Q: The target is the (S)-ureidoglycine aminohydrolase cupin domain-containing protein from Candidatus Aquiluna sp. IMCC13023.

Target sequence: MNLYETDVTNITEIMAGPWKAIKVVDATPGETLEFSTDGEEHGVFVIEGSFVATIPDGSTFEFKKDMSMTLASGGAASVVAGPEGFKICQVTMRVD

Starting antibody Fv: VH: EVKLEESGGGLVQPGRSMKLSCVASGFILQYFALNWVRQSPEKGLEWIAQIFPKFYDGETYYSDSVKGRFTISRDDSKSSVYLQMKNLRSEDMGIYYCTWQSFNSSNWGQGTSVTVSS VL: DVVMTQTPLSLPVSLGDQASISCRSSQSAKRFNGNDLLHWYLQKPGQSPKLLIHRVSNRASGVPDRFSGSGSGTDFTLKISRVEAEDLGVYFCSQKLYYSSTFGGGTKLELK

Predicted complex (target, then binder):
Amino acid sequence: MNLYETDVTNITEIMAGPWKAIKVVDATPGETLEFSTDGEEHGVFVIEGSFVATIPDGSTFEFKKDMSMTLASGGAASVVAGPEGFKICQVTMRVD
Amino acid sequence: EVKLEESGGGLVQPGRSMKLSCVASGFILQYFALNWVRQSPEKGLEWIAQIFPKFYDGETYYSDSVKGRFTISRDDSKSSVYLQMKNLRSEDMGIYYCTWQSFNSSNWGQGTSVTVSS
Amino acid sequence: DVVMTQTPLSLPVSLGDQASISCRSSQSAKRFNGNDLLHWYLQKPGQSPKLLIHRVSNRASGVPDRFSGSGSGTDFTLKISRVEAEDLGVYFCSQKLYYSSTFGGGTKLELK
């Protein structure tokens, strides 16, 4: 199934499993995306561009094309899109 | 509560300078990019400048209409962003907002008015 | 240069009316062959603009479901199914390609 060729807004409508959401997300330079997980995990794969994630202790991590970020349940991160923005695939999974 | 508060506007003669301030509260400014946007009756809403966080080397970007005359800067220790405006022209008149944009929300200050008059 | 054209410039309504506002861009707002980066803002009298809809059709936090957005490419529409007094003000469309945002000229939604 091709997410670019379907009207499905949440892949959990057609796939079984612990999936909560699988989305392609675009951001412009300097735009912020917030992650906070409770009972779920996030996987983020960078398709284009870059971002820097900041976790609550103030540590920062840069993610560029072909890298991935994971956030376990109970985690939080603030993501700022880099100078070229970004395109990511964001996967959200339920965890027991 | 997230808040952005602009100040420093007022009346200024053409060719003179003015510095605007934006104080952020309710979030830790050092991790975010901020923008200045102005609003005038003639031109409507117009993006002016953006400054990136320090981990992007504090990179700055400007609209062509102000490039070379305006300087955006930040002091994260004071939770503040500034717009230094030099060689002001009548077309720079308007309400200046600082703004922070997240994925599905954006925060704008209340604005500070700049009047350029001889 | 990107030009955003809104119509109408003024939209007089009675409370309870449907309202439709059009935004046309001189060029596409897509990056990375992704979504249209077209947003709608509402500015109420005496206030700064507030994000209403992002990426064409996604309502911002706290925005009622009577607001909907649609369109693609260069043509976009904001609809209000039943206008309430709190909806009065000036609506702006906006798109961002790189660092700069471009805004439409605004549509004033007002009581007739």

A: All structures here are computed models, and the effects on binding are predicted from them rather than measured.

Q: With each chain numbered sequentially, the first trial pairs heavy Q50N with heavy F52V in CDR-H2. Heavy Q50 hydrogen-bonds to the backbone of target P29, and heavy F52 lies against target P29, G30, G82 and P83. Is this variant expected to bind less well than the starting design?

A: Yes, far weaker binding is predicted. The variant has no reliable modelled pose, so its contacts are unknown. Both side chains shrink: asparagine may fall short of the backbone, and valine probably cannot cover the proline and glycine surface as a flat ring does. Their effects cannot be separated. The starting design remains the template, the best design so far and the base for further substitutions.

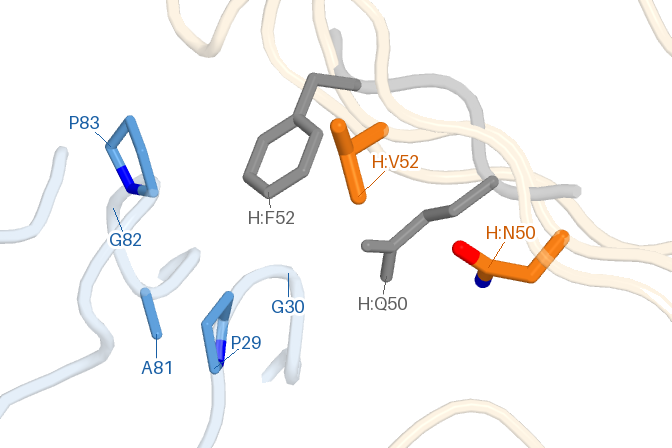
Heavy Q50N and F52V near target P29, G30, G82 and P83, with old side chains gray, new ones orange and target residues blue. In every panel, a dashed line is a polar contact in that particular model; the description keeps to bonds found in a majority of the models.

Q: Heavy F52Y adds a hydroxyl to that same ring over target P29, G30, G82 and P83. What's the predicted binding verdict?

A: Unfavorable: much weaker binding is predicted, again without a trustworthy pose. A snug site may leave the hydroxyl neither room nor a hydrogen-bond partner. Both variants that replace this phenylalanine fare badly, which suggests a close fit, and the template keeps it.

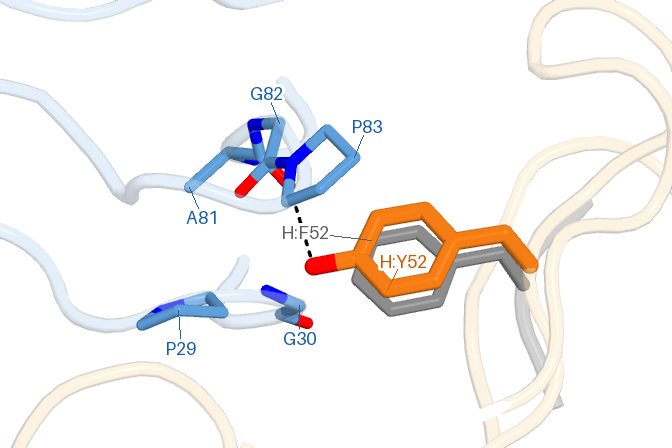
Heavy F52Y beside target P29, G30, G82 and P83.

Q: Light R55, in CDR-L2, forms a salt bridge with target E31 and a hydrogen bond to the backbone of target D26. Describe how the light R55M variant is predicted to bind compared with the template.

A: It is predicted to bind far more weakly. No dependable pose emerges, but methionine has neither arginine's positive charge nor its side-chain hydrogen-bond donors, so it presumably gives up both interactions with this acidic patch. Light R55 stays.

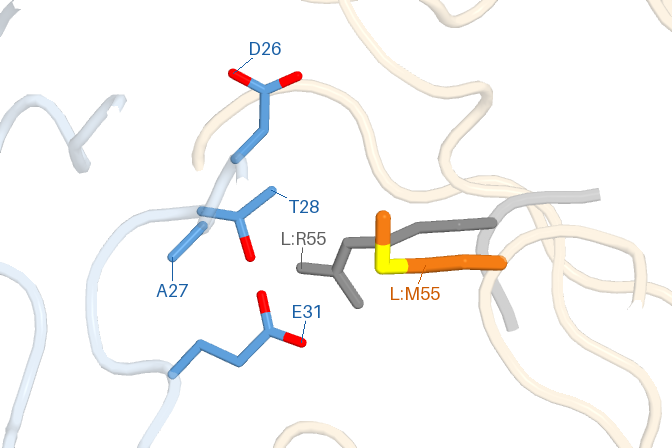
Light R55M with target D26, A27, T28 and E31.

Q: In CDR-L3, light K96 rests against target T28 and hydrogen-bonds to the backbone of target P29. Does light K96H tend to improve or spoil the modelled binding?

A: It tends to improve it in the models. Histidine keeps the contact with target T28 but loses the hydrogen bond, while light L37 comes against target D26. A compact ring may fit here better than a long, flexible lysine, letting its neighbors settle closer. Light K96H joins the template.

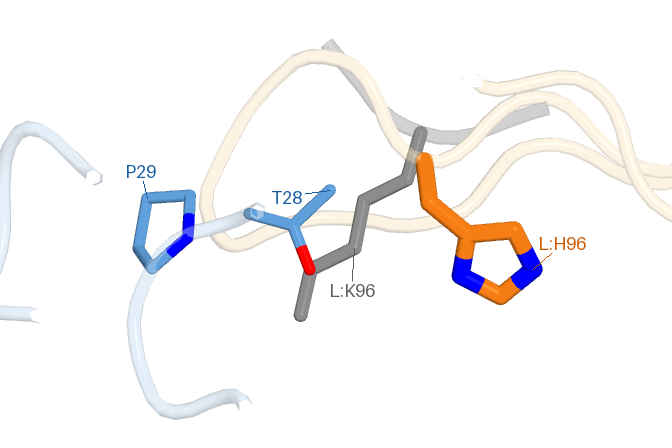
Light K96H next to target T28 and P29.

Q: Light R31, in CDR-L1, leans on target E84 and hydrogen-bonds to its backbone. Would the light R31T variant be expected to bind less well than the updated template?

A: Yes, weaker binding is expected. Threonine touches and hydrogen-bonds to target D26 instead. Meanwhile, the backbone hydrogen bonds from light F32 to target K87 and from light N35 to target D26 disappear, as does light L37's contact with target D26. Arginine's long reach probably helps position the whole loop, and a new local bond does not make up for losing it. The template is unchanged.

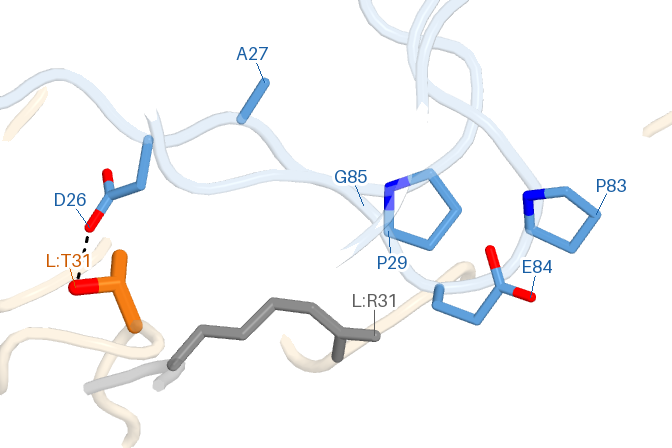
Light R31T among target D26, A27, P29, P83 and E84.

Q: Light N33, in the same loop, only grazes target K87. In short, what is the expected effect of light N33S on binding?

A: It is expected to have no real effect. Serine just brushes target Y4 and K87. Neither small polar residue engages the target much, which likely explains the tolerance. The template keeps light N33.

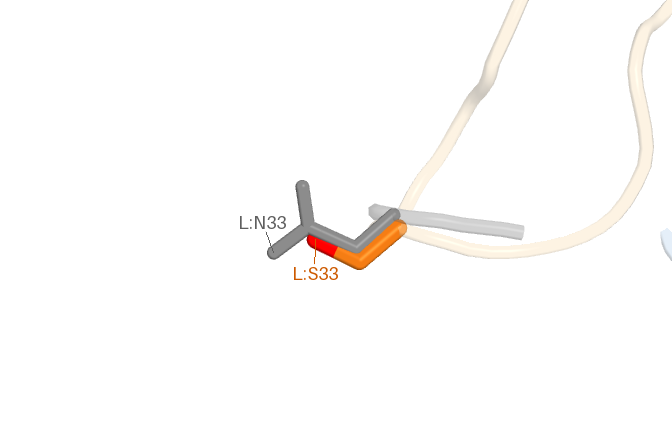
Light N33S, with no target residue near enough to be drawn.

Q: The next trial combines heavy A33V in CDR-H1 with heavy S102G in CDR-H3. The alanine sits against target G30, and the serine against target T32. What's the computed verdict on binding?

A: Unfavorable: weaker binding is predicted. Valine still meets target G30, but glycine only skims target E31 and T32. Light F32 gains contact with target E84, yet heavy Q50 loses its hydrogen bond to target P29, and heavy W100 loses its bond to target T32. Valine's branching may crowd its neighbors, or glycine may loosen the loop; this trial cannot say which. Neither is carried forward.

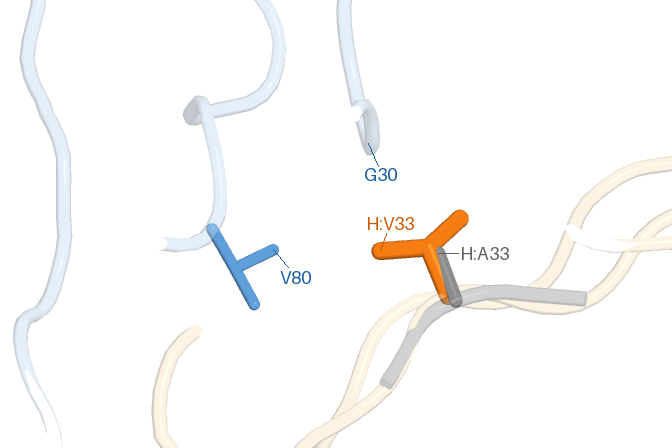
Heavy A33V with target G30 and V80.

Q: Heavy F103Y comes together with light N35I. Heavy F103 lies against target V25 and L33 and forms a backbone-to-backbone hydrogen bond with target T32, while the backbone of light N35 bonds to target D26. Describe this variant's predicted binding compared with the template.

A: It is predicted to bind about as the template does. Tyrosine preserves the phenylalanine's interactions, and isoleucine touches target D26 without the hydrogen bond. Elsewhere, heavy Y56 gains contact with target V80, and light R31 bonds to the backbone of target A27. Gains and losses may roughly cancel, and neither substitution is adopted.

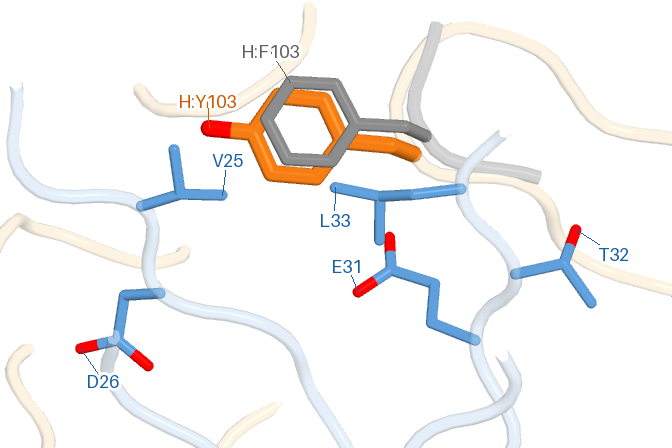
Heavy F103Y alongside target V25, T32 and L33.

Q: Heavy S102Y puts a large ring where serine touches target T32. Does that tend to improve or spoil predicted binding?

A: It seems to do neither. Tyrosine keeps the contact with target T32 and reaches target E34, and heavy Q101 now meets target E31. Extra contact alone is apparently not enough here, so the template is unchanged.

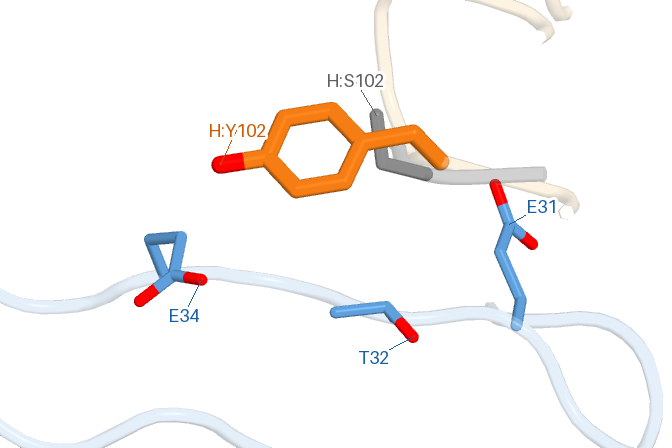
Heavy S102Y near target E31, T32 and E34.

Q: Heavy F55 contacts target V52 and E62, and light Y99 rests on target P29. Briefly, what is the expected effect of heavy F55Q plus light Y99R?

A: The pair is expected to enhance binding. Glutamine lies against target V52 and T60, while arginine keeps the contact with target P29 and hydrogen-bonds to the backbone of target P83. Contacts also appear between heavy Y56 and target V80, heavy Q101 and target E31, and light F32 and target G85. Glutamine may suit a partly polar surface better than phenylalanine, and arginine is a good donor for backbone carbonyls, but neither can be credited alone. Both enter the template.

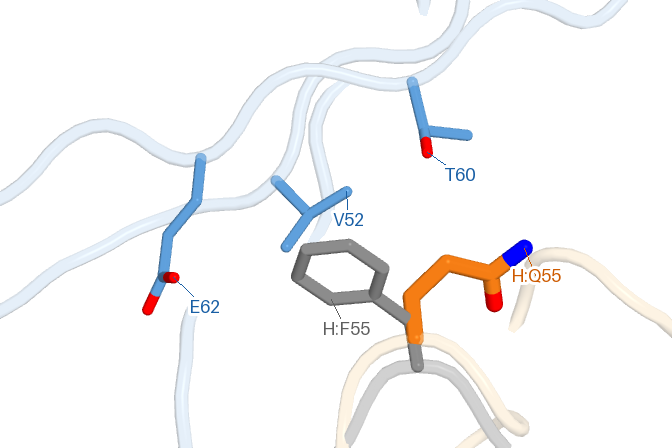
Heavy F55Q with target V52, T60 and E62.

Q: Now take heavy F103I with light Y98H. Heavy F103 covers target V25 and L33 and pairs with the backbone of target T32, whereas light Y98 hardly reaches target P29. Is this variant expected to bind less well than the template?

A: No, comparable binding is predicted. Isoleucine meets target A27 and L33 and retains the backbone bond. Histidine makes no consistent target contact, and heavy Y61 loses touch with target P83. It appears that another hydrophobic side chain can serve at heavy 103 and that light 98 is peripheral. Neither substitution is kept.

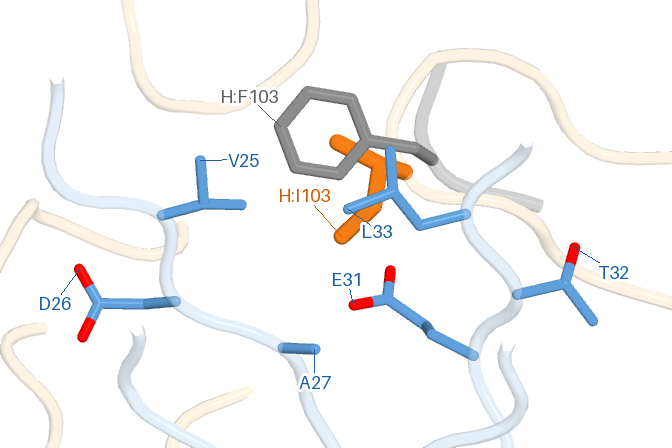
Heavy F103I among target V25, A27, T32 and L33.

Q: Heavy S102K replaces the serine against target T32 with lysine. What's the predicted verdict on binding?

A: Favorable: stronger binding is predicted. Lysine also rests on target T32, while light F32 gains contact with target E84 and light N35 with target D26. Since tyrosine brings no benefit here, size alone is an unlikely cause. Positive charge near target E31 may help, but the lysine shows no salt bridge, so its contacts do not fully explain the gain. Heavy S102K goes into the template.

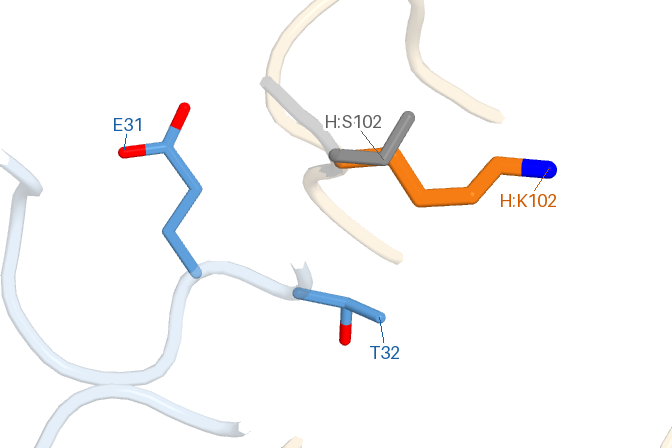
Heavy S102K beside target E31 and T32.

Q: Heavy Y56 hydrogen-bonds to the backbone of target V52, V80 and G82, and nestles against those residues and target P83. Describe how the heavy Y56F variant binds in the models compared with the template.

A: Its modelled binding is about the same. The hydrogen bonds go with the hydroxyl, but the ring contacts target F51, V52, A81, G82 and P83. The ring probably does most of the work, as a buried hydroxyl's bonds may only repay the cost of taking it out of water. The template retains tyrosine.

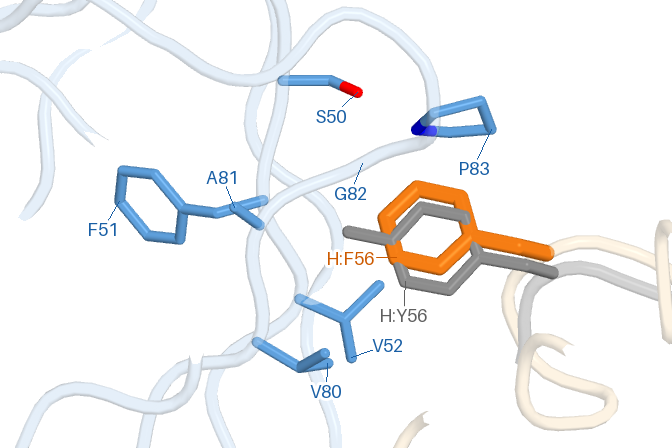
Heavy Y56F with target F51, V52, V80, G82 and P83.

Q: Light F32 spreads across target E48, E84, F86 and K87, and its backbone hydrogen-bonds to that lysine. Does light F32S tend to improve or spoil computed binding?

A: It seems to do neither. Serine barely reaches target E48, and heavy Y61 loses contact with target P83. Light R99 gains contact with target P29, and light N35 shifts a hydrogen bond to the backbone of target D26. These adjustments may compensate, though the contacts do not really explain why losing the ring costs so little. Light F32 stays.

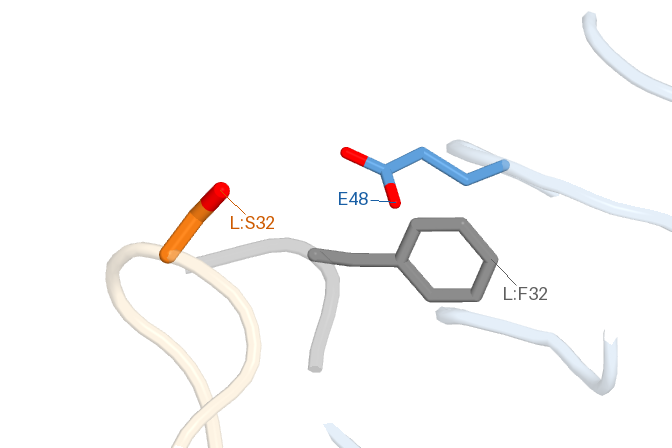
Light F32S near target E48, with the old binder laid onto the new pose.

Q: Consider heavy F103I by itself, replacing the phenylalanine that touches target V25 and L33 and pairs with the backbone of target T32. What is its expected effect on binding?

A: No appreciable effect is expected. Isoleucine contacts target A27, E31 and L33, and the backbone bond persists. Light R99 gains contact with target P29, while heavy Y61, light F32 and light N35 lose close contact with target P83, E84 and D26, respectively. Backbone pairing plus hydrophobic bulk seems sufficient, consistent with the earlier tyrosine and isoleucine variants. The substitution is not carried forward.

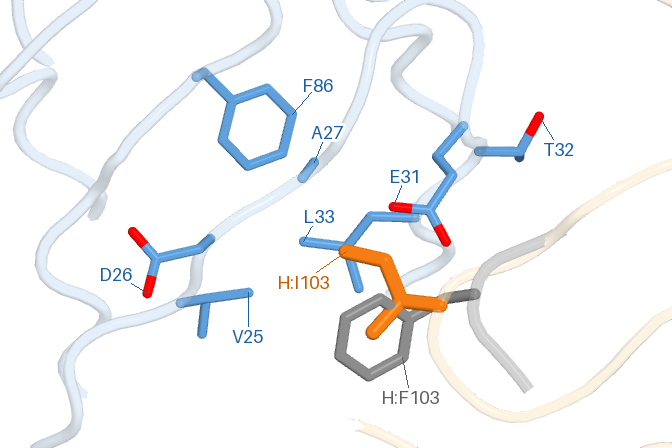
Heavy F103I with target V25, A27, E31, T32 and L33.

Q: Which design comes out best overall?

A: The one carrying heavy F55Q and S102K with light K96H and Y99R. It is predicted to bind far better than the starting design, and its interface is modelled with confidence.

Final design: VH: EVKLEESGGGLVQPGRSMKLSCVASGFILQYFALNWVRQSPEKGLEWIAQIFPKQYDGETYYSDSVKGRFTISRDDSKSSVYLQMKNLRSEDMGIYYCTWQKFNSSNWGQGTSVTVSS VL: DVVMTQTPLSLPVSLGDQASISCRSSQSAKRFNGNDLLHWYLQKPGQSPKLLIHRVSNRASGVPDRFSGSGSGTDFTLKISRVEAEDLGVYFCSQHLYRSSTFGGGTKLELK

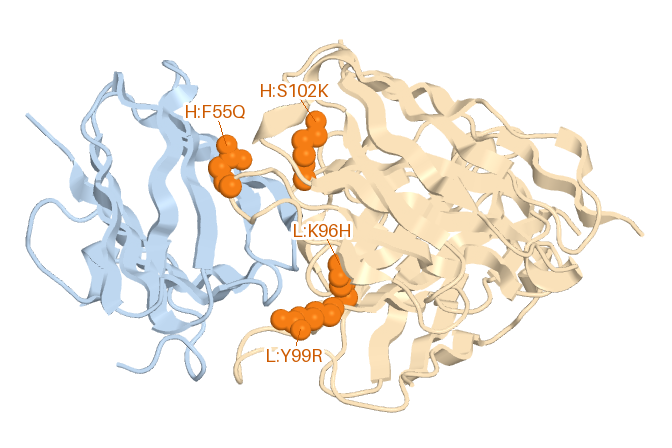
The whole final complex, with the target pale blue, the binder pale orange and side chains that differ from the start shown as orange spheres.

Q: What does this target want from a binder?

A: The predictions favor a binder that grips the target from D26 to L33 and around G82 to E84, often through the target's backbone. They favor phenylalanine at heavy 52 over the prolines and glycines, arginine at light 55 for target D26 and E31, and arginine at light 31 to reach target E84. Heavy Q50 and W100 supply hydrogen bonds to target P29 and T32, though neither is tested alone.

They also favor histidine at light 96, lysine at heavy 102 and, as a pair, glutamine at heavy 55 with arginine at light 99. Heavy 56 accepts tyrosine or phenylalanine, heavy 103 accepts several bulky side chains with its backbone pairing intact, and light 32, 33 and 98 tolerate the changes tried.

They argue against adding a hydroxyl at heavy 52, swapping the arginines at light 31 and 55 for shorter neutral residues, shrinking heavy 50 and 52 together, or combining valine at heavy 33 with glycine at heavy 102.